Side-chain preferences of a nanobody against stage III sporulation protein D

The target is stage III sporulation protein D from the Terrabacteria group, or possibly one domain of it. The site is mostly helical and includes a short loop between two helices.

Target sequence: MHEQIRRRCVRLGRLLIETNLTVRALANATGYSKSTVHKDLTERLPNVDPGLSEQVAKILAYHKSIRHLRGGEATRQKWKNETPKQQADA

Starting nanobody: EVQLLESGGGEVQPGGSLRLSCAASGFTLSDYPMHWYRQAPGKQREWVSTILPSGRTLYAESVKGRFTISRDNAKNTLYLQMSSLRAEDTAVYYCARLLHEPYGGSVWGQGTLVTVKP

Here is the predicted structure of the unmutated complex.
Amino acid sequence: MHEQIRRRCVRLGRLLIETNLTVRALANATGYSKSTVHKDLTERLPNVDPGLSEQVAKILAYHKSIRHLRGGEATRQKWKNETPKQQADA
Amino acid sequence: EVQLLESGGGEVQPGGSLRLSCAASGFTLSDYPMHWYRQAPGKQREWVSTILPSGRTLYAESVKGRFTISRDNAKNTLYLQMSSLRAEDTAVYYCARLLHEPYGGSVWGQGTLVTVKP
Repeated sequence: MHEQIRRRCVRLGRLLIETNLTVRALANATGYSKSTVHKDLTERLPNVDPGLSEQVAKILAYHKSIRHLRGGEATRQKWKNETPKQQADA
Repeated sequence: EVQLLESGGGEVQPGGSLRLSCAASGFTLSDYPMHWYRQAPGKQREWVSTILPSGRTLYAESVKGRFTISRDNAKNTLYLQMSSLRAEDTAVYYCARLLHEPYGGSVWGQGTLVTVKP
């Protein structure tokens, strides 16, 4: 794997963790295509940094789980507003 | 209780400027990545800008150079300074704290309407 691509995968993975953005938003923020960002995070990152890849996969699974809501509903649906107790307990 | 309350929306001419505010309560705004989103009538909600705890900022390509995200930590308030406004910027604007589900999920404000009159 080319070194520039390896660095891009790590940078995109870390940025996703920091922001919790969707692939579409992250692509817009970084100037890469959605397909490039998706491939970097799902296909390339596991071979580059498996630990980071695991964290990224949780966020991507969350975004995928809400994508099946009816059109527009996901953006208007009230999200559970829970205290961040994992952060407080850890 | 965690709450976000947007204000500052209104009508503006093309090329005009407007500053949106988002007052946060129940948490320290500077501890979290904070975002602006917008939703035009009949369209999906789209990301506009993010400010990280470090102060690093990110912008959607469509607003780069025209919008500036900032915060005032003493007032626990997020801002979006909009300039060179265009008709396509007409939308309801939302501020958000987006967290992964196990960490309490996402919090959204009620939104503030920005209308750029043709």

All structures and outcomes here are computed predictions, so real binding may differ. Numbering is sequential along each chain and follows no antibody scheme.

In the starting model, nanobody P33, H35 and L52 gather around target E18, T19 and L21. Framework W47 lies across target L21, A25, N28 and A29, while CDR3 reaches target I59 and Y62. Each variant is compared with the template, meaning the best design so far, from which it is made.

L52K changes a CDR2 leucine that rests against target E18. The variant scores far below the template and is dropped. It has no reliable pose, so the cause is uncertain. Lysine beside glutamate looks attractive, but an exposed salt bridge may be a poor trade for leucine's nonpolar packing.

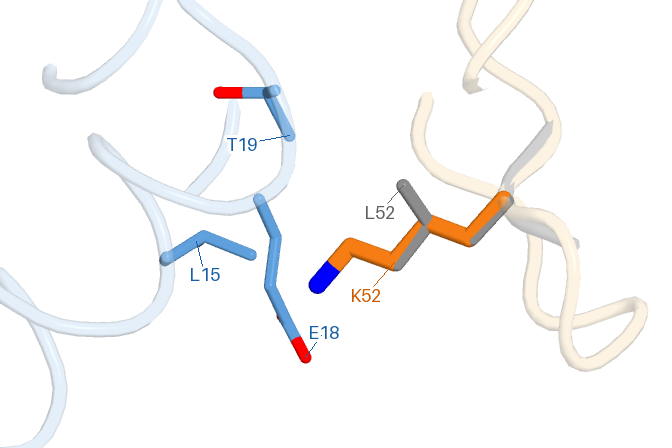
L52K is overlaid on the template's pose, with the old side chain gray, the new one orange and target L15, E18 and T19 blue. Throughout, dashed lines are the polar contacts of just the one model drawn; the discussion ignores those that don't recur across predictions.

S106D replaces a CDR3 serine that only grazes target Y62. This is predicted to improve binding, and the variant becomes the template. D106 forms a salt bridge with target R70, and in the shifted pose nanobody L98 also meets that arginine. Charge pairing and the added packing plausibly both contribute.

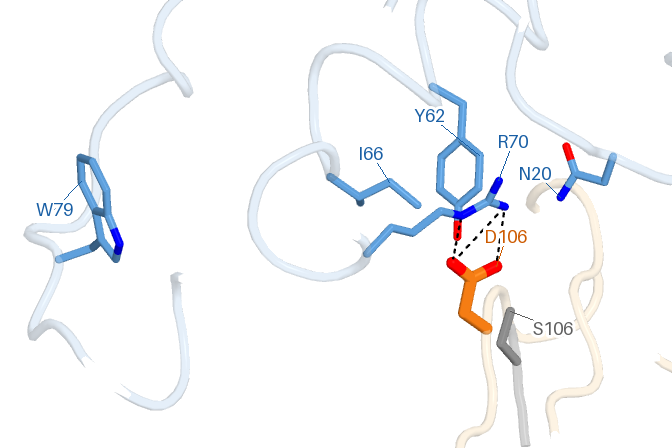
S106D is shown with target N20, Y62, I66, R70 and W79.

D106P puts proline in place of the aspartate paired with target R70. The result is a poorer predicted binder, so D106 stays. The complex cannot be placed with confidence. Proline removes the charge and restricts the backbone, which may not suit this end of CDR3.

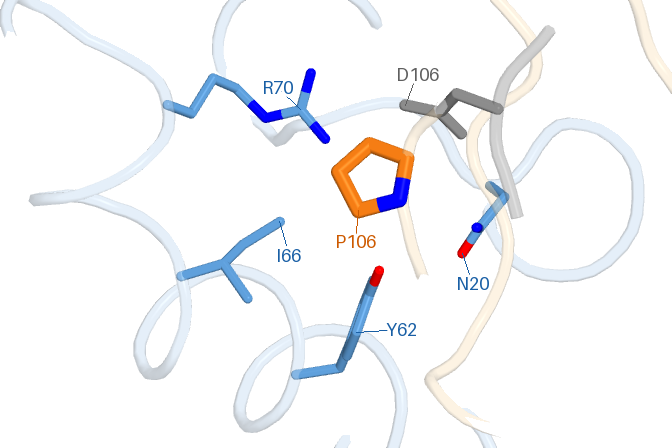
D106P is shown with target N20, Y62, I66 and R70.

In CDR1, H35E alters a histidine that hydrogen bonds to the backbone of target T19 and leans on L21. It is predicted to impair binding severely and is discarded. No dependable pose emerges. If histidine donates its hydrogen bond to a backbone carbonyl, a charged glutamate could not do the same, and it would be costly to bury beside leucine.

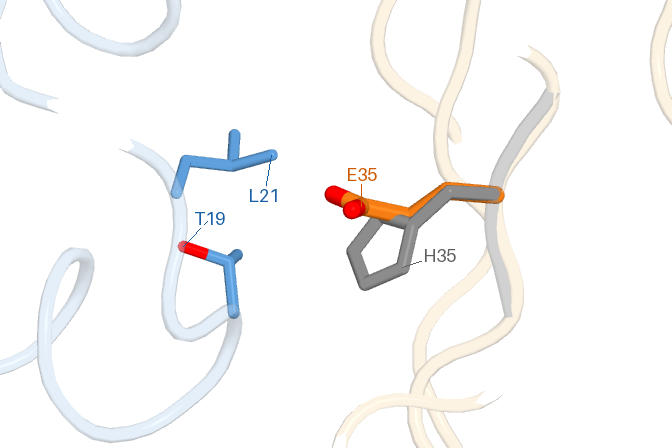
H35E is overlaid on the template's pose beside target T19 and L21.

P53R changes a CDR2 proline with no consistent target contact. The variant scores above the template and replaces it. R53 has no consistent contact either, although the pose shifts and nanobody P33 loses its packing against target T19. The contacts do not explain the gain, which might come from a change in loop shape.

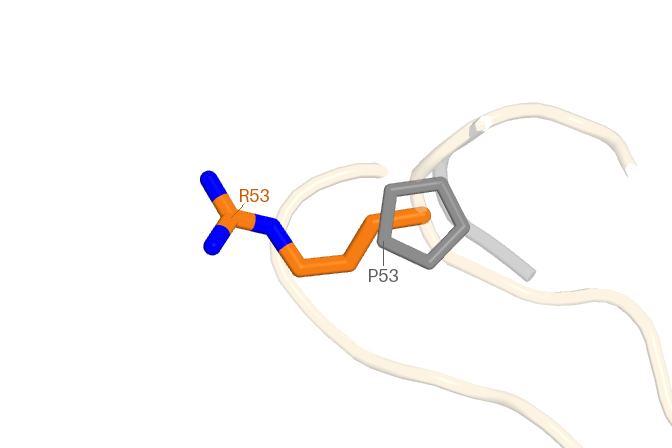
P53R is shown with no target residue near enough to draw.

E101L swaps a CDR3 glutamate lying against target Y62 for leucine. It scores about level with the template, which is kept. The pose moves, but leucine meets the same tyrosine, suggesting that extra hydrophobicity alone adds little here.

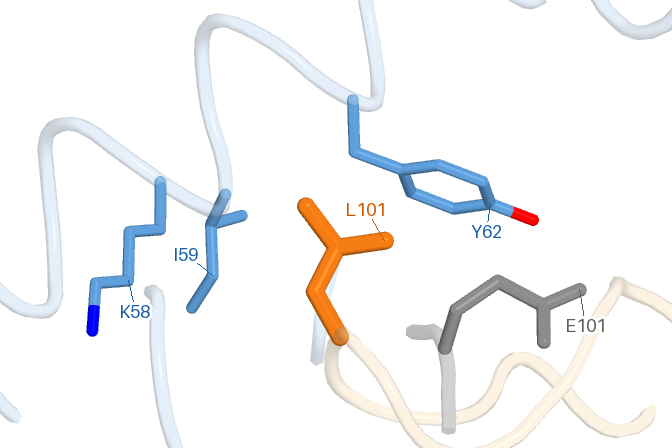
E101L is shown with target K58, I59 and Y62, with the template overlaid on the new pose.

E101Q gives the same neighbor of target Y62 a neutral amide of similar size. Predicted binding is essentially unchanged, and the mutation is not kept. Q101 has no persistent contact in the shifted pose, while nanobody H100 gains one with target I59. The negative charge at 101 appears dispensable.

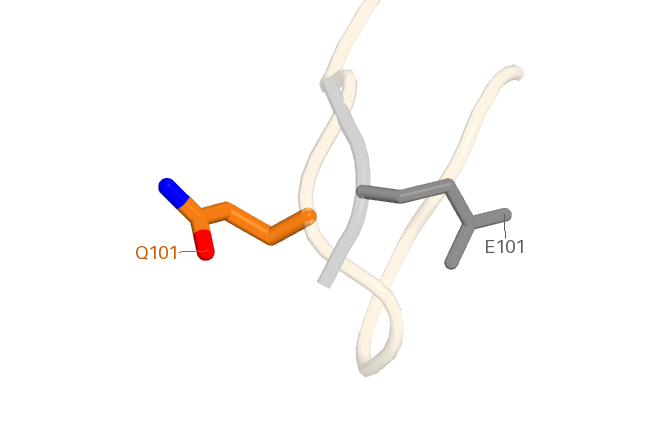
E101Q is shown with the template overlaid on the new pose and no target residue within drawing range.

E101P replaces that glutamate, still against target Y62, with proline. This variant is a better predicted binder and becomes the template. P101 retains the tyrosine contact as the pose adjusts. The backbone of nanobody L99 gains a hydrogen bond to target N20, and nanobody H100 now touches target N20 and I59. Since leucine and glutamine make little difference, proline probably helps by holding CDR3 in a shape that presents its neighbors well.

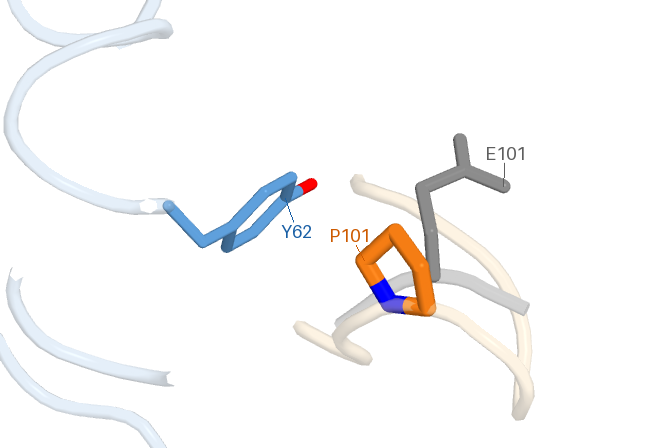
E101P is shown beside target Y62, with the template overlaid on the new pose.

L58T changes a CDR2 leucine that lightly brushes target L15, T19 and A29. The variant scores far below the template and is set aside. The pose shifts, and threonine keeps only a faint contact with A29. A shorter, more polar side chain may cover this largely nonpolar patch less well, though such light contacts hardly account for the size of the loss.

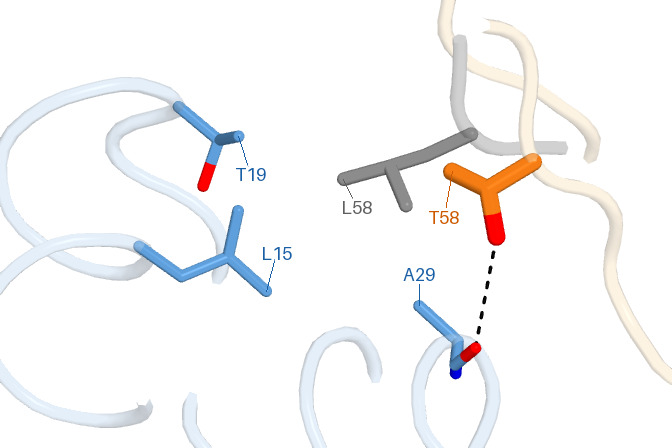
L58T is shown with target L15, T19 and A29.

H35I returns to the histidine that bonds to the target's T19 backbone and, in this template, nestles against T19 and L21. It gives a much poorer predicted binder, so H35 remains. There is no trustworthy pose to inspect. Isoleucine cannot make the side-chain hydrogen bond, and together with H35E this suggests that the position needs histidine's combination of shape and bonding.

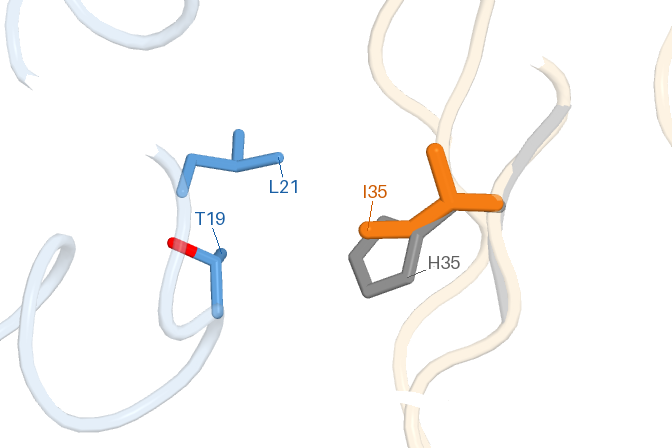
H35I is overlaid on the template's pose beside target T19 and L21.

H100F changes the CDR3 histidine touching target N20, I59 and Y62. Binding is predicted to improve, and the mutation is carried forward. F100 sits against target K58, I59 and Y62. With the accompanying shift, nanobody L58 settles onto target A29 and nanobody D106 adds a hydrogen bond to target Y62. The phenyl ring likely suits a surface made of isoleucine, tyrosine and the hydrocarbon stem of lysine.

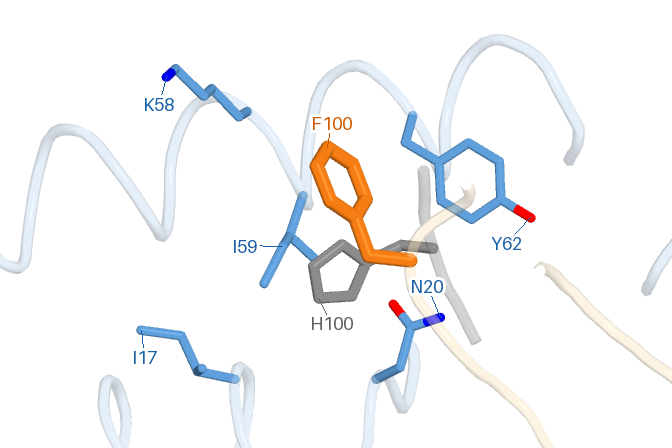
H100F is shown with target I17, N20, K58, I59 and Y62.

D106S restores the starting serine where aspartate now engages both target Y62 and R70. The variant scores about the same as the template, which keeps D106. Serine only skims target Q86. In the altered pose, nanobody L98 leaves target R70 and framework R45 loses its backbone hydrogen bond and packing with target G71, while nanobody L52 gains target L15. The salt bridge thus seems less important in this background than when it first appeared, and the contacts do not show why these losses cost so little.

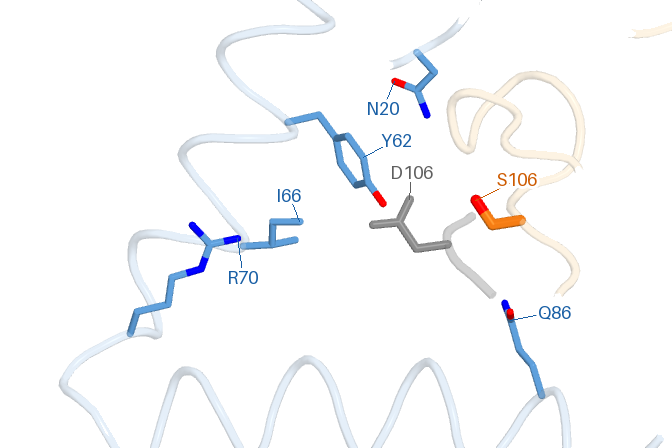
D106S is shown with target N20, Y62, I66, R70 and Q86.

D106Y exchanges the same partner of target Y62 and R70 for tyrosine. It is predicted to impair binding greatly and is dropped. Y106 hydrogen bonds to the backbone of target N20, and nanobody Y103 reaches target K58, but nanobody R45 and L58 lose target G71 and A29, respectively. The large ring probably pushes the binder into a less favorable pose.

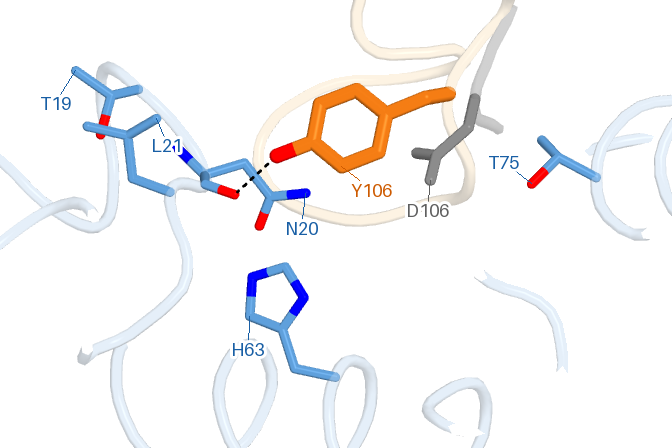
D106Y is shown with target T19, N20, L21, H63 and T75, with the template overlaid on the new pose.

D106W puts tryptophan where aspartate links target Y62 and R70. This scores far below the template, so aspartate stays. W106 lies against R70, nanobody P33 and L52 pick up target T19, and nanobody R56 forms a salt bridge with target E18. However, nanobody H35 loses its packing against T19, and R45 again parts from target G71. Serine loses the G71 contacts at little cost, so bulk at 106 is the likelier problem with both aromatics.

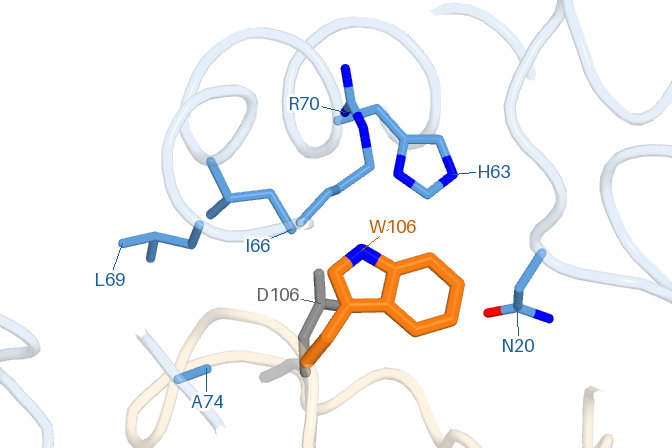
D106W is shown with target N20, H63, I66, L69, R70 and A74, with the template overlaid on the new pose.

L99T changes the CDR3 leucine whose backbone bonds to target N20. The variant is a poorer predicted binder and is not retained. The hydrogen bond survives, so the contacts give no clear reason. Threonine's branching close to the backbone might disturb the loop's shape or internal packing.

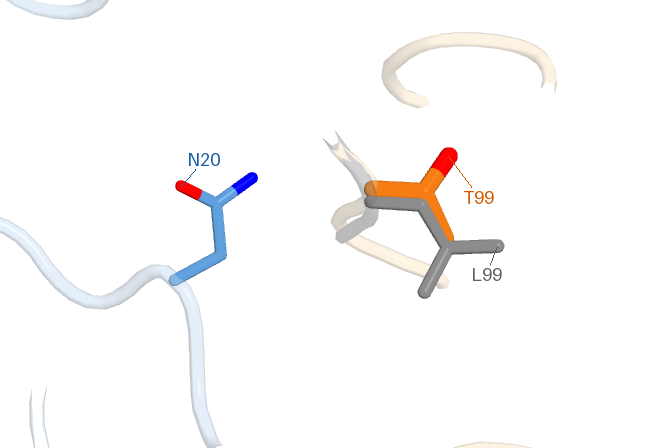
L99T is shown beside target N20.

F100Y adds a hydroxyl to the ring resting on target K58, I59 and Y62. It scores on a par with the template, and F100 is kept. Tyrosine touches the same three residues, while framework Q39 gains a contact with target W79. The ring seems to do the work, with the hydroxyl merely tolerated.

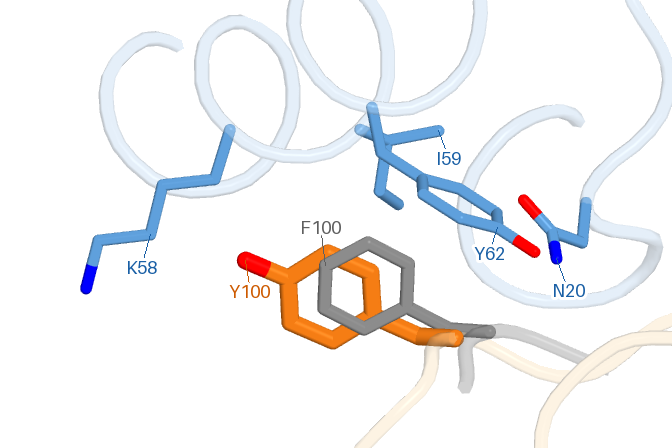
F100Y is shown with target N20, K58, I59 and Y62.

L98Y enlarges the CDR3 leucine that lies against target R70. A large impairment of binding is predicted, and the template stands. Y98 instead touches target T19 and N20 and hydrogen bonds to the backbone of target I17. Nanobody R45 loses target G71, and nanobody L58 loses target A29, suggesting that making room for the ring disrupts the wider fit.

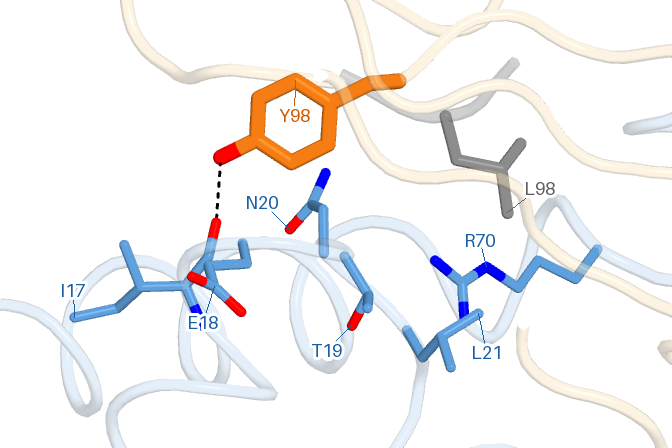
L98Y is shown with target I17, E18, T19, N20, L21 and R70.

The best design of the series is P53R+H100F+E101P+S106D. It scores far above the starting nanobody, and its interface is modelled with confidence.

Final sequence: EVQLLESGGGEVQPGGSLRLSCAASGFTLSDYPMHWYRQAPGKQREWVSTILRSGRTLYAESVKGRFTISRDNAKNTLYLQMSSLRAEDTAVYYCARLLFPPYGGDVWGQGTLVTVKP

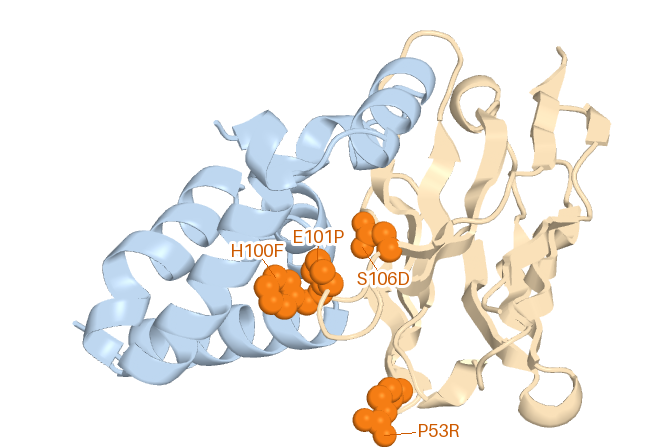
The final complex is shown with the target pale blue, the nanobody pale orange and the side chains that differ from the start as orange spheres.

Around the target's short loop and its flanking helices, the predictions favor histidine at nanobody position 35, bonding to the target's T19 backbone, and leucines at 52 and 58, covering target E18, L15 and A29. Framework W47 adds broad packing nearby, and framework Q39, R45 and W108 meet the target's R70 to G72 stretch, although no variant tests these framework positions.

In CDR3, they favor phenylalanine or tyrosine at 100 against target K58, I59 and Y62, proline at 101, and leucines at 98 and 99. Position 106 does best with a small polar side chain. Aspartate can pair with target R70, but serine does about as well once the other mutations are present. Arginine is preferred to proline at 53, despite having no steady contact.

The predictions argue against glutamate or isoleucine at 35, lysine at 52, threonine at 58 or 99, tyrosine at 98, and proline or a large aromatic at 106. The aromatics at 98 and 106 all make new contacts while predicted binding falls sharply, so judge any added contact by what happens to the rest of the interface.